# Side-chain requirements of a minibinder against a RelB/DinJ antitoxin

The starting design was a 65-residue helical minibinder that had no reliably predicted position on its target, a type II toxin-antitoxin system RelB/DinJ family antitoxin from Raoultibacter. All structures and effects on binding described here came from structure prediction, not from laboratory measurement.

Target sequence, possibly one domain of the protein: MYTTVSARLDARLKEEAEAVLSALGISHSAAIAALYSQIVFQQGLPFDVRIPRKNARMGLSYWELRDAVRGIAESCEVRAVWLYGPYATGAADAGSSIDLRIDAEEGSDFDTESFARAVEHLLGVPVRASLTPNLSRKFLNAIKETEEILYERG

Starting design: SEDDDGPLTLEEMLERAAELARAGDFDGAYRLEERQAKTMSPEEKRIAMRDFVPILRDAREALRQ

Each mutant was built from, and compared with, the working design, meaning the best one found up to that point. Edits always refer to the binder.

## The binder's loops and its second and third helices

The first mutant carried E2D, which shortened an acidic side chain in the N-terminal loop. With the binder unplaced, E2 had no known partner. The ranking was essentially unchanged and the placement stayed uncertain, so the edit was not kept.

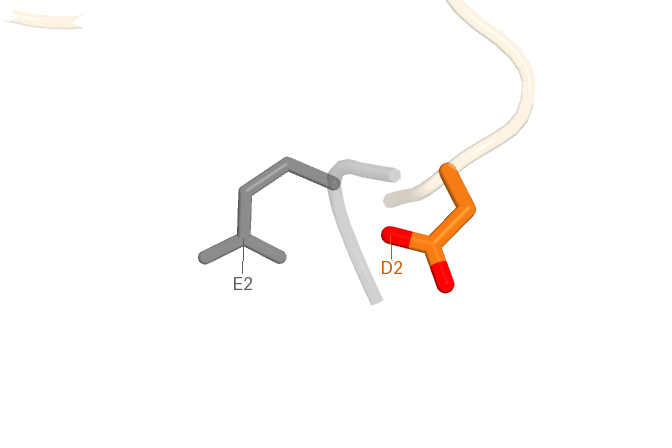
E2D, with the old binder overlaid on the new pose, the old side chain gray and the new one orange; target residues, blue in the close-ups, are too distant to appear. Here and below, any dashes link polar atoms that lie close in one sampled model; the text goes by what most predictions agree on, which may be fewer bonds.

M49Q and F52L made one helix 3 position polar and removed an aromatic ring from another, neither of which had defined contacts. This mutant ranked worse. It too lacked a dependable pose, leaving no contacts to explain the decline.

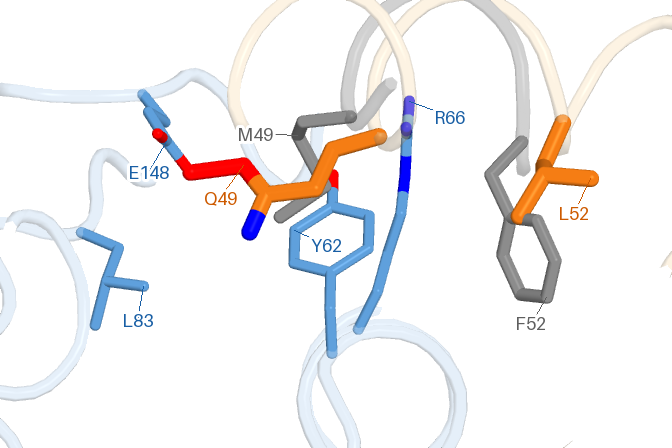
M49Q and F52L with target Y62, R66, L83 and E148, the old binder overlaid on the new pose.

E33M in helix 2 and K45N in helix 3 each removed a charge whose partners were unknown. The pair ranked worse, and because the binder remained unplaced, the cause was unclear.

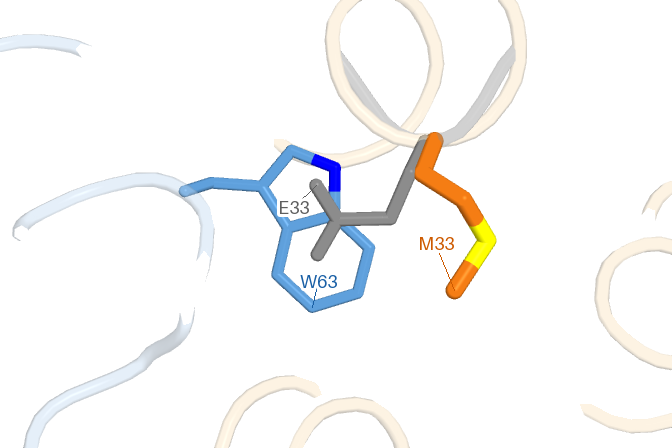
E33M with target W63, the old binder overlaid on the new pose.

Y30P in helix 2 was combined with L56V in helix 3, again at residues without assigned contacts. The result was a worse ranking and no settled pose. Proline lacks the backbone NH used in helical hydrogen bonds, and valine favors helices less than leucine does, so either may have weakened the fold.

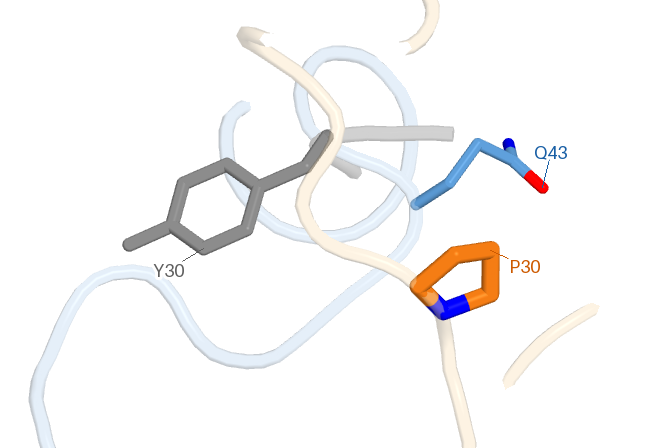
Y30P with target Q43, the old binder overlaid on the new pose.

V53P and L56N replaced two hydrophobic helix 3 residues, also without known partners. Compared with the starting design, this mutant ranked worse. Its placement was unresolved, and a proline in mid-helix may have distorted the binder.

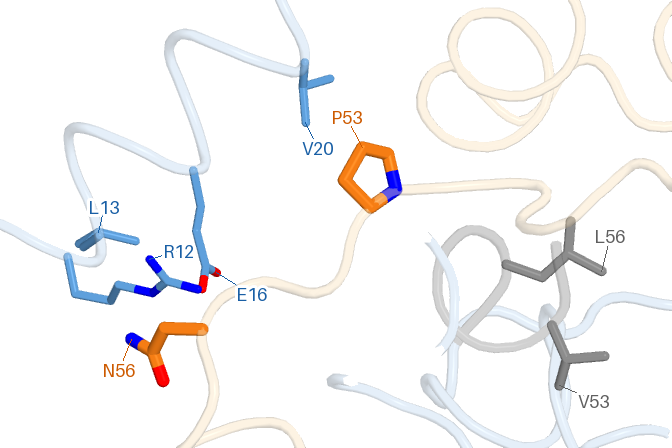
V53P and L56N with target R12, L13, E16 and V20, the old binder overlaid on the new pose.

P7I altered the N-terminal loop while M49F put an aromatic ring on helix 3; neither old residue had established contacts. The modelled interface improved greatly, and both edits entered the working design. The binder now had a defined site, where its F49 nestled among target L60, S61, Y62, L65, L83 and Y87, while I7 made no persistent contact. A rigid, nonpolar ring plausibly suited this largely hydrophobic pocket, although this mutant alone could not separate the edits.

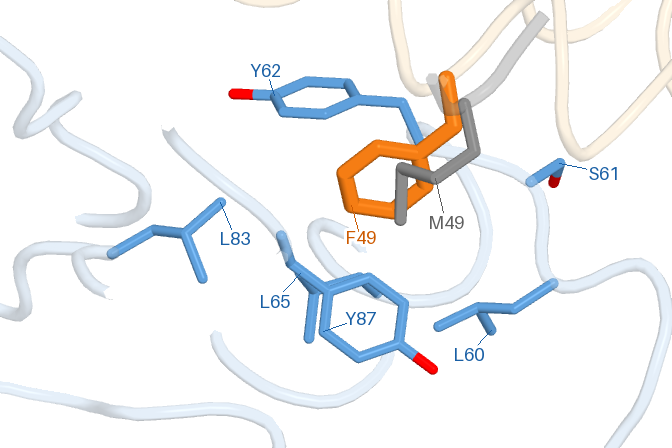
M49F with target L60, S61, Y62, L65, L83 and Y87.

M40Y, in the loop between helices 2 and 3, came with E61R near the end of helix 3. Neither old residue touched the target consistently. This mutant ranked far better, and both edits were carried forward. Binder R61 formed a salt bridge with target E145 and a hydrogen bond to its backbone, and binder K38 came to rest against target W63. Y40 had no stable partner. Reversing the charge beside an acidic loop was a plausible explanation, but the edits were never tested apart.

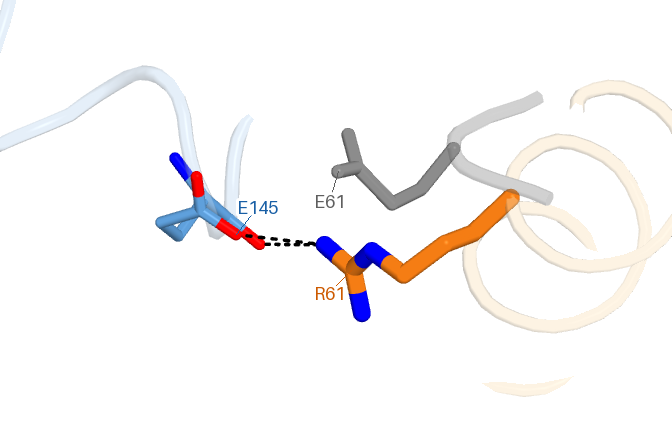
E61R with target E145.

## The helical face opposite target S61, Y62 and W63

L56R placed a charge in helix 3 where leucine had lain against target Y62 and E148. The mutant ranked far worse, and the binder could no longer be placed with confidence. Although the nearby glutamate might seem to invite an arginine, the position apparently needed compact nonpolar packing against the tyrosine.

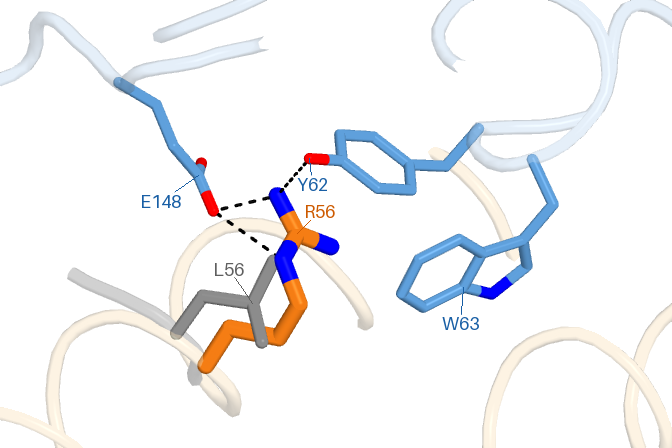
L56R with target Y62, W63 and E148.

F49M restored the original methionine in place of the ring seated among target L60, Y62, L65, L83 and Y87. The modelled interface deteriorated sharply, and the defined pose disappeared. Since I7 was still present, this reversion isolated the importance of F49. Methionine is also hydrophobic, but its flexible chain probably filled the pocket less well than a flat ring.

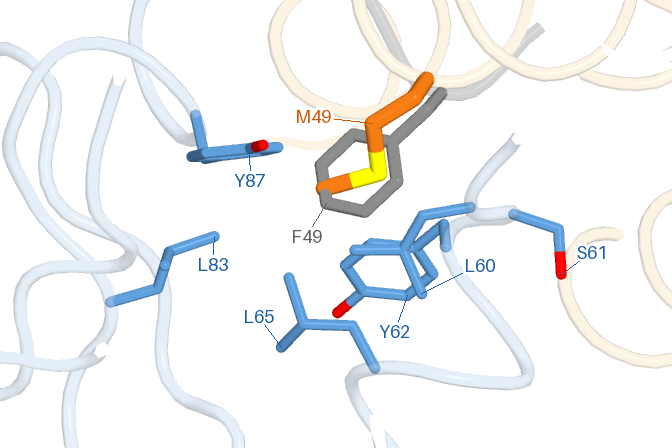
F49M with target L60, S61, Y62, L65, L83 and Y87.

A37G removed a helix 2 methyl group that grazed target S61 and W63, and F49H exchanged the pocket's phenylalanine for histidine. Together they ranked far worse and left the placement uncertain. The smaller, polar ring may have suited the pocket poorly, and glycine may have loosened the helix.

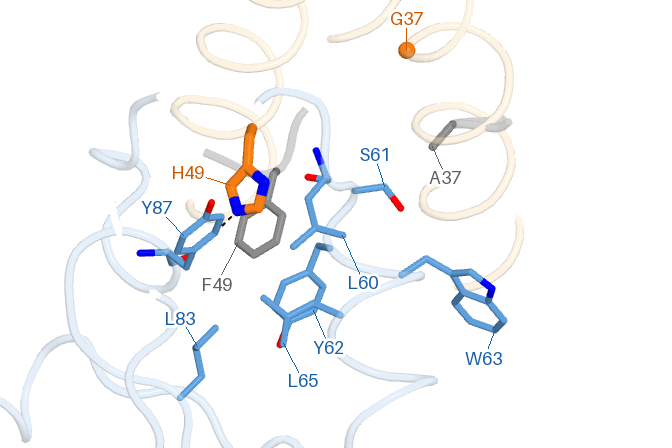
F49H and A37G with target L60, S61, Y62, W63, L65, L83 and Y87.

Y30Q replaced a helix 2 ring lying against target Y62 and R66, while F49Y added a hydroxyl to the ring in the pocket. A far worse ranking followed, with no reliable pose. Lost packing at position 30 or the burial of a polar group at position 49 could each have been responsible.

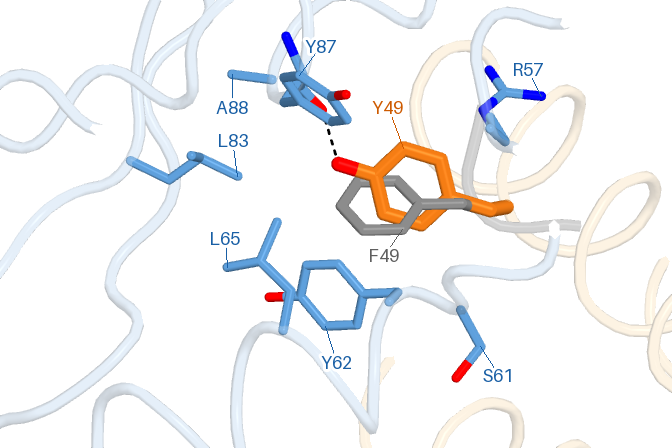
F49Y with target R57, S61, Y62, L65, L83, Y87 and A88.

A37S added a hydroxyl to the alanine that only brushed target S61 and W63. The modelled interface improved, and the mutant became the working design. Binder S37 hydrogen-bonded to both residues, suggesting that serine was small enough to fit while satisfying nearby polar groups. The gain came even though binder E34 now sat close to the similarly charged target D67.

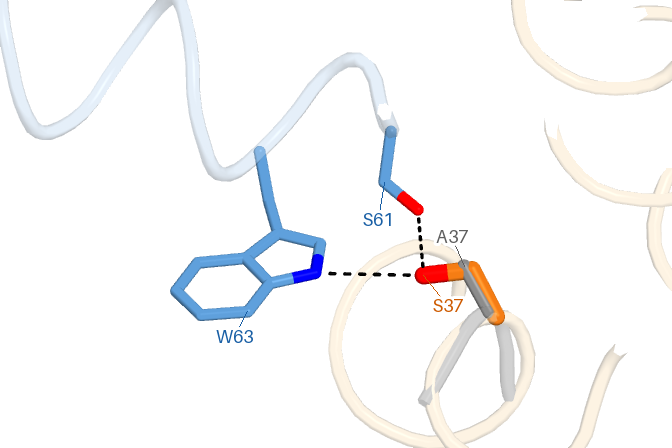
A37S with target S61 and W63.

## Helix 3 and its neighbor along target residues 59–65 and 145–149

F49Y and L56G changed both the ring in the hydrophobic pocket and the leucine against target Y62 and E148. The mutant ranked far worse and had no dependable placement. Glycine offers no side chain for packing, and the tyrosine hydroxyl may have been unwelcome in the pocket. Tyrosine was never tried alone there, so its own cost remained uncertain.

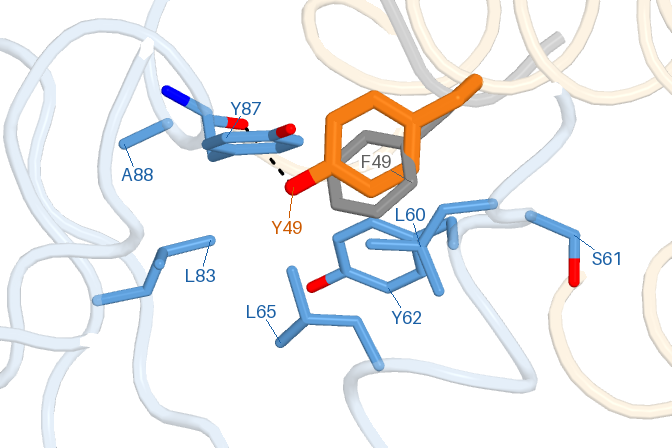
F49Y with target L60, S61, Y62, L65, L83, Y87 and A88.

R57H shortened a helix 3 arginine that had hydrogen-bonded to the backbone of target A88, E145 and T146 and leaned on T146. The modelled interface deteriorated. Histidine kept the bond to E145 and lay against E145 and T146, but lost the other hydrogen bonds. Binder R60 also lost its packing with target I149, as did R61 with E145, although the E34–D67 charges were no longer close. Arginine's reach and multiple donors probably let it bridge backbone groups that histidine could not.

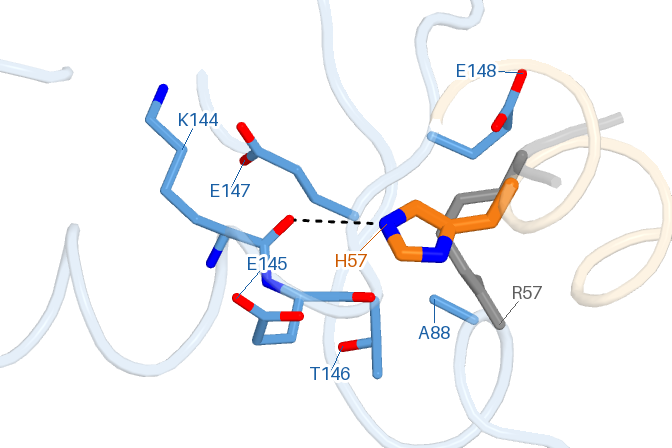
R57H with target A88 and K144 through E148.

F49R and L56N put polar side chains in place of the pocket's ring and the leucine beside target Y62 and E148. This combination ranked far worse, and no trustworthy pose emerged. Burying a charge among leucines and tyrosines was likely costly, as was giving up the nonpolar surface at position 56.

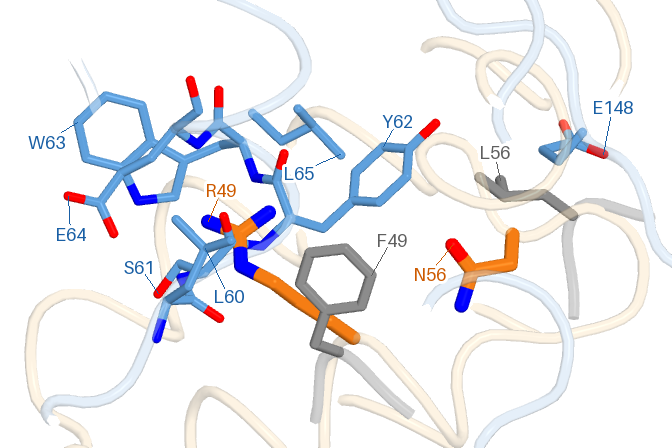
F49R and L56N with target L60 through L65 and E148, the mutant overlaid on the earlier design's pose.

K45Q altered a helix 3 lysine resting on target G59, and L56Y enlarged the residue against Y62 and E148. The modelled interface deteriorated substantially. Q45 only skimmed target G59 and L60, and Y56 touched Y62 but not E148. On helix 2, S37 lost its bond to target S61, K38 left W63, and E34 was no longer near D67. The bulkier ring may have shifted the binder, though the lysine edit could also have contributed.

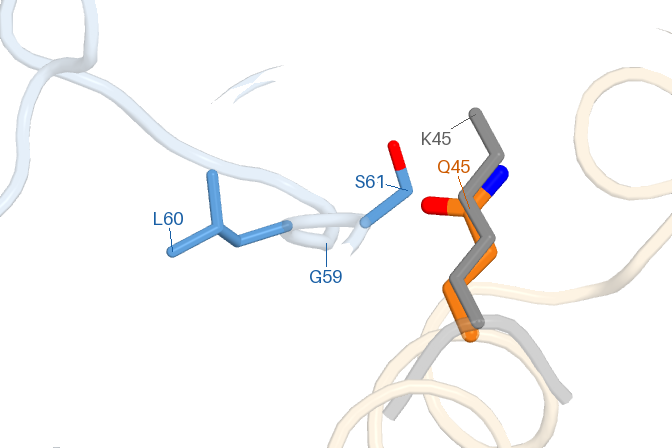
K45Q with target G59, L60 and S61.

L56Q replaced the leucine against target Y62 and E148 with a polar residue of similar size. On its own, this edit ranked far worse. Glutamine lost Y62 and scarcely reached E148, while binder R57 lost its backbone bond to target E145 and R60 its packing with E148. Leucine thus seemed to supply a nonpolar fit that also positioned the neighboring arginines.

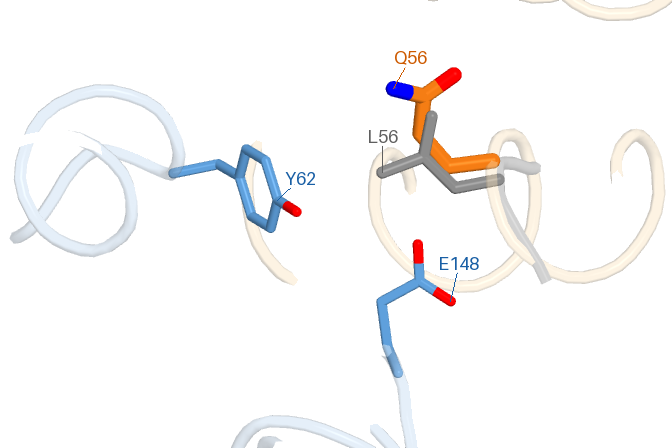
L56Q with target Y62 and E148.

E33K reversed the charge of a helix 2 glutamate that lay against target Y62 and W63 and hydrogen-bonded to their backbone. It was paired with S37N, which enlarged the serine bonded to S61 and W63. The mutant ranked far worse, and its placement became uncertain. Lysine cannot accept hydrogen bonds from backbone NH groups as glutamate can, and asparagine may have been too large, but the effects could not be separated.

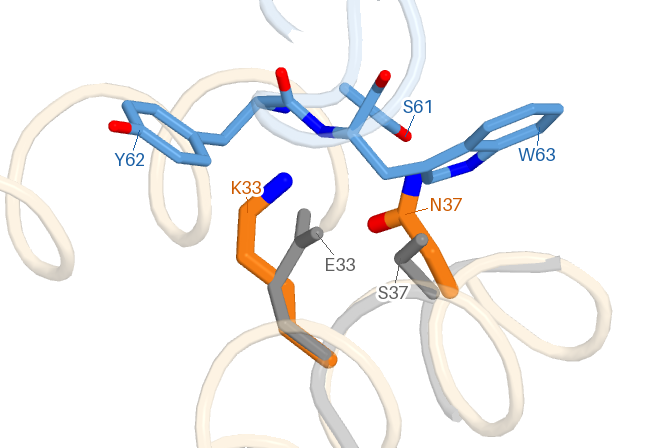
E33K and S37N with target S61, Y62 and W63, the mutant overlaid on the earlier design's pose.

## The complete interface

The best design carried P7I, A37S, M40Y, M49F and E61R. It ranked far better than the starting design, and its interface was predicted with confidence.

Final design: SEDDDGILTLEEMLERAAELARAGDFDGAYRLEERQSKTYSPEEKRIAFRDFVPILRDARRALRQ

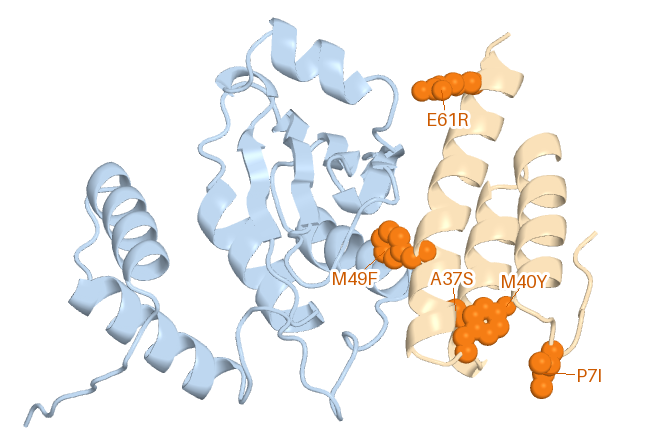
The final complex, with the target pale blue, the binder pale orange and the side chains that differ from the start as orange spheres.

The predictions favored a nonpolar core centered on target Y62. Binder position 49 was best served by phenylalanine, filling the pocket lined by target L60, Y62, L65, L83 and Y87, and position 56 by leucine. Binder Y30, F52 and V53 also surrounded Y62, although they were never edited singly.

Polar contacts flanked this core. On helix 2, the predictions favored a small hydrogen-bonding serine at 37 for target S61 and W63, alongside E33 at the backbone of Y62 and W63. On helix 3, they favored long, basic side chains, with R57 reaching the target backbone and R60 and R61 pairing with target E148 and E145.

The changes to avoid, by the same predictions, were a flexible side chain at 49, polar or charged ones at 56, and a shorter one at 57. Polar residues at 49, bulk or glycine at 56, helical prolines and charge reversal at 33 also appeared unfavorable, though only in combination with other edits.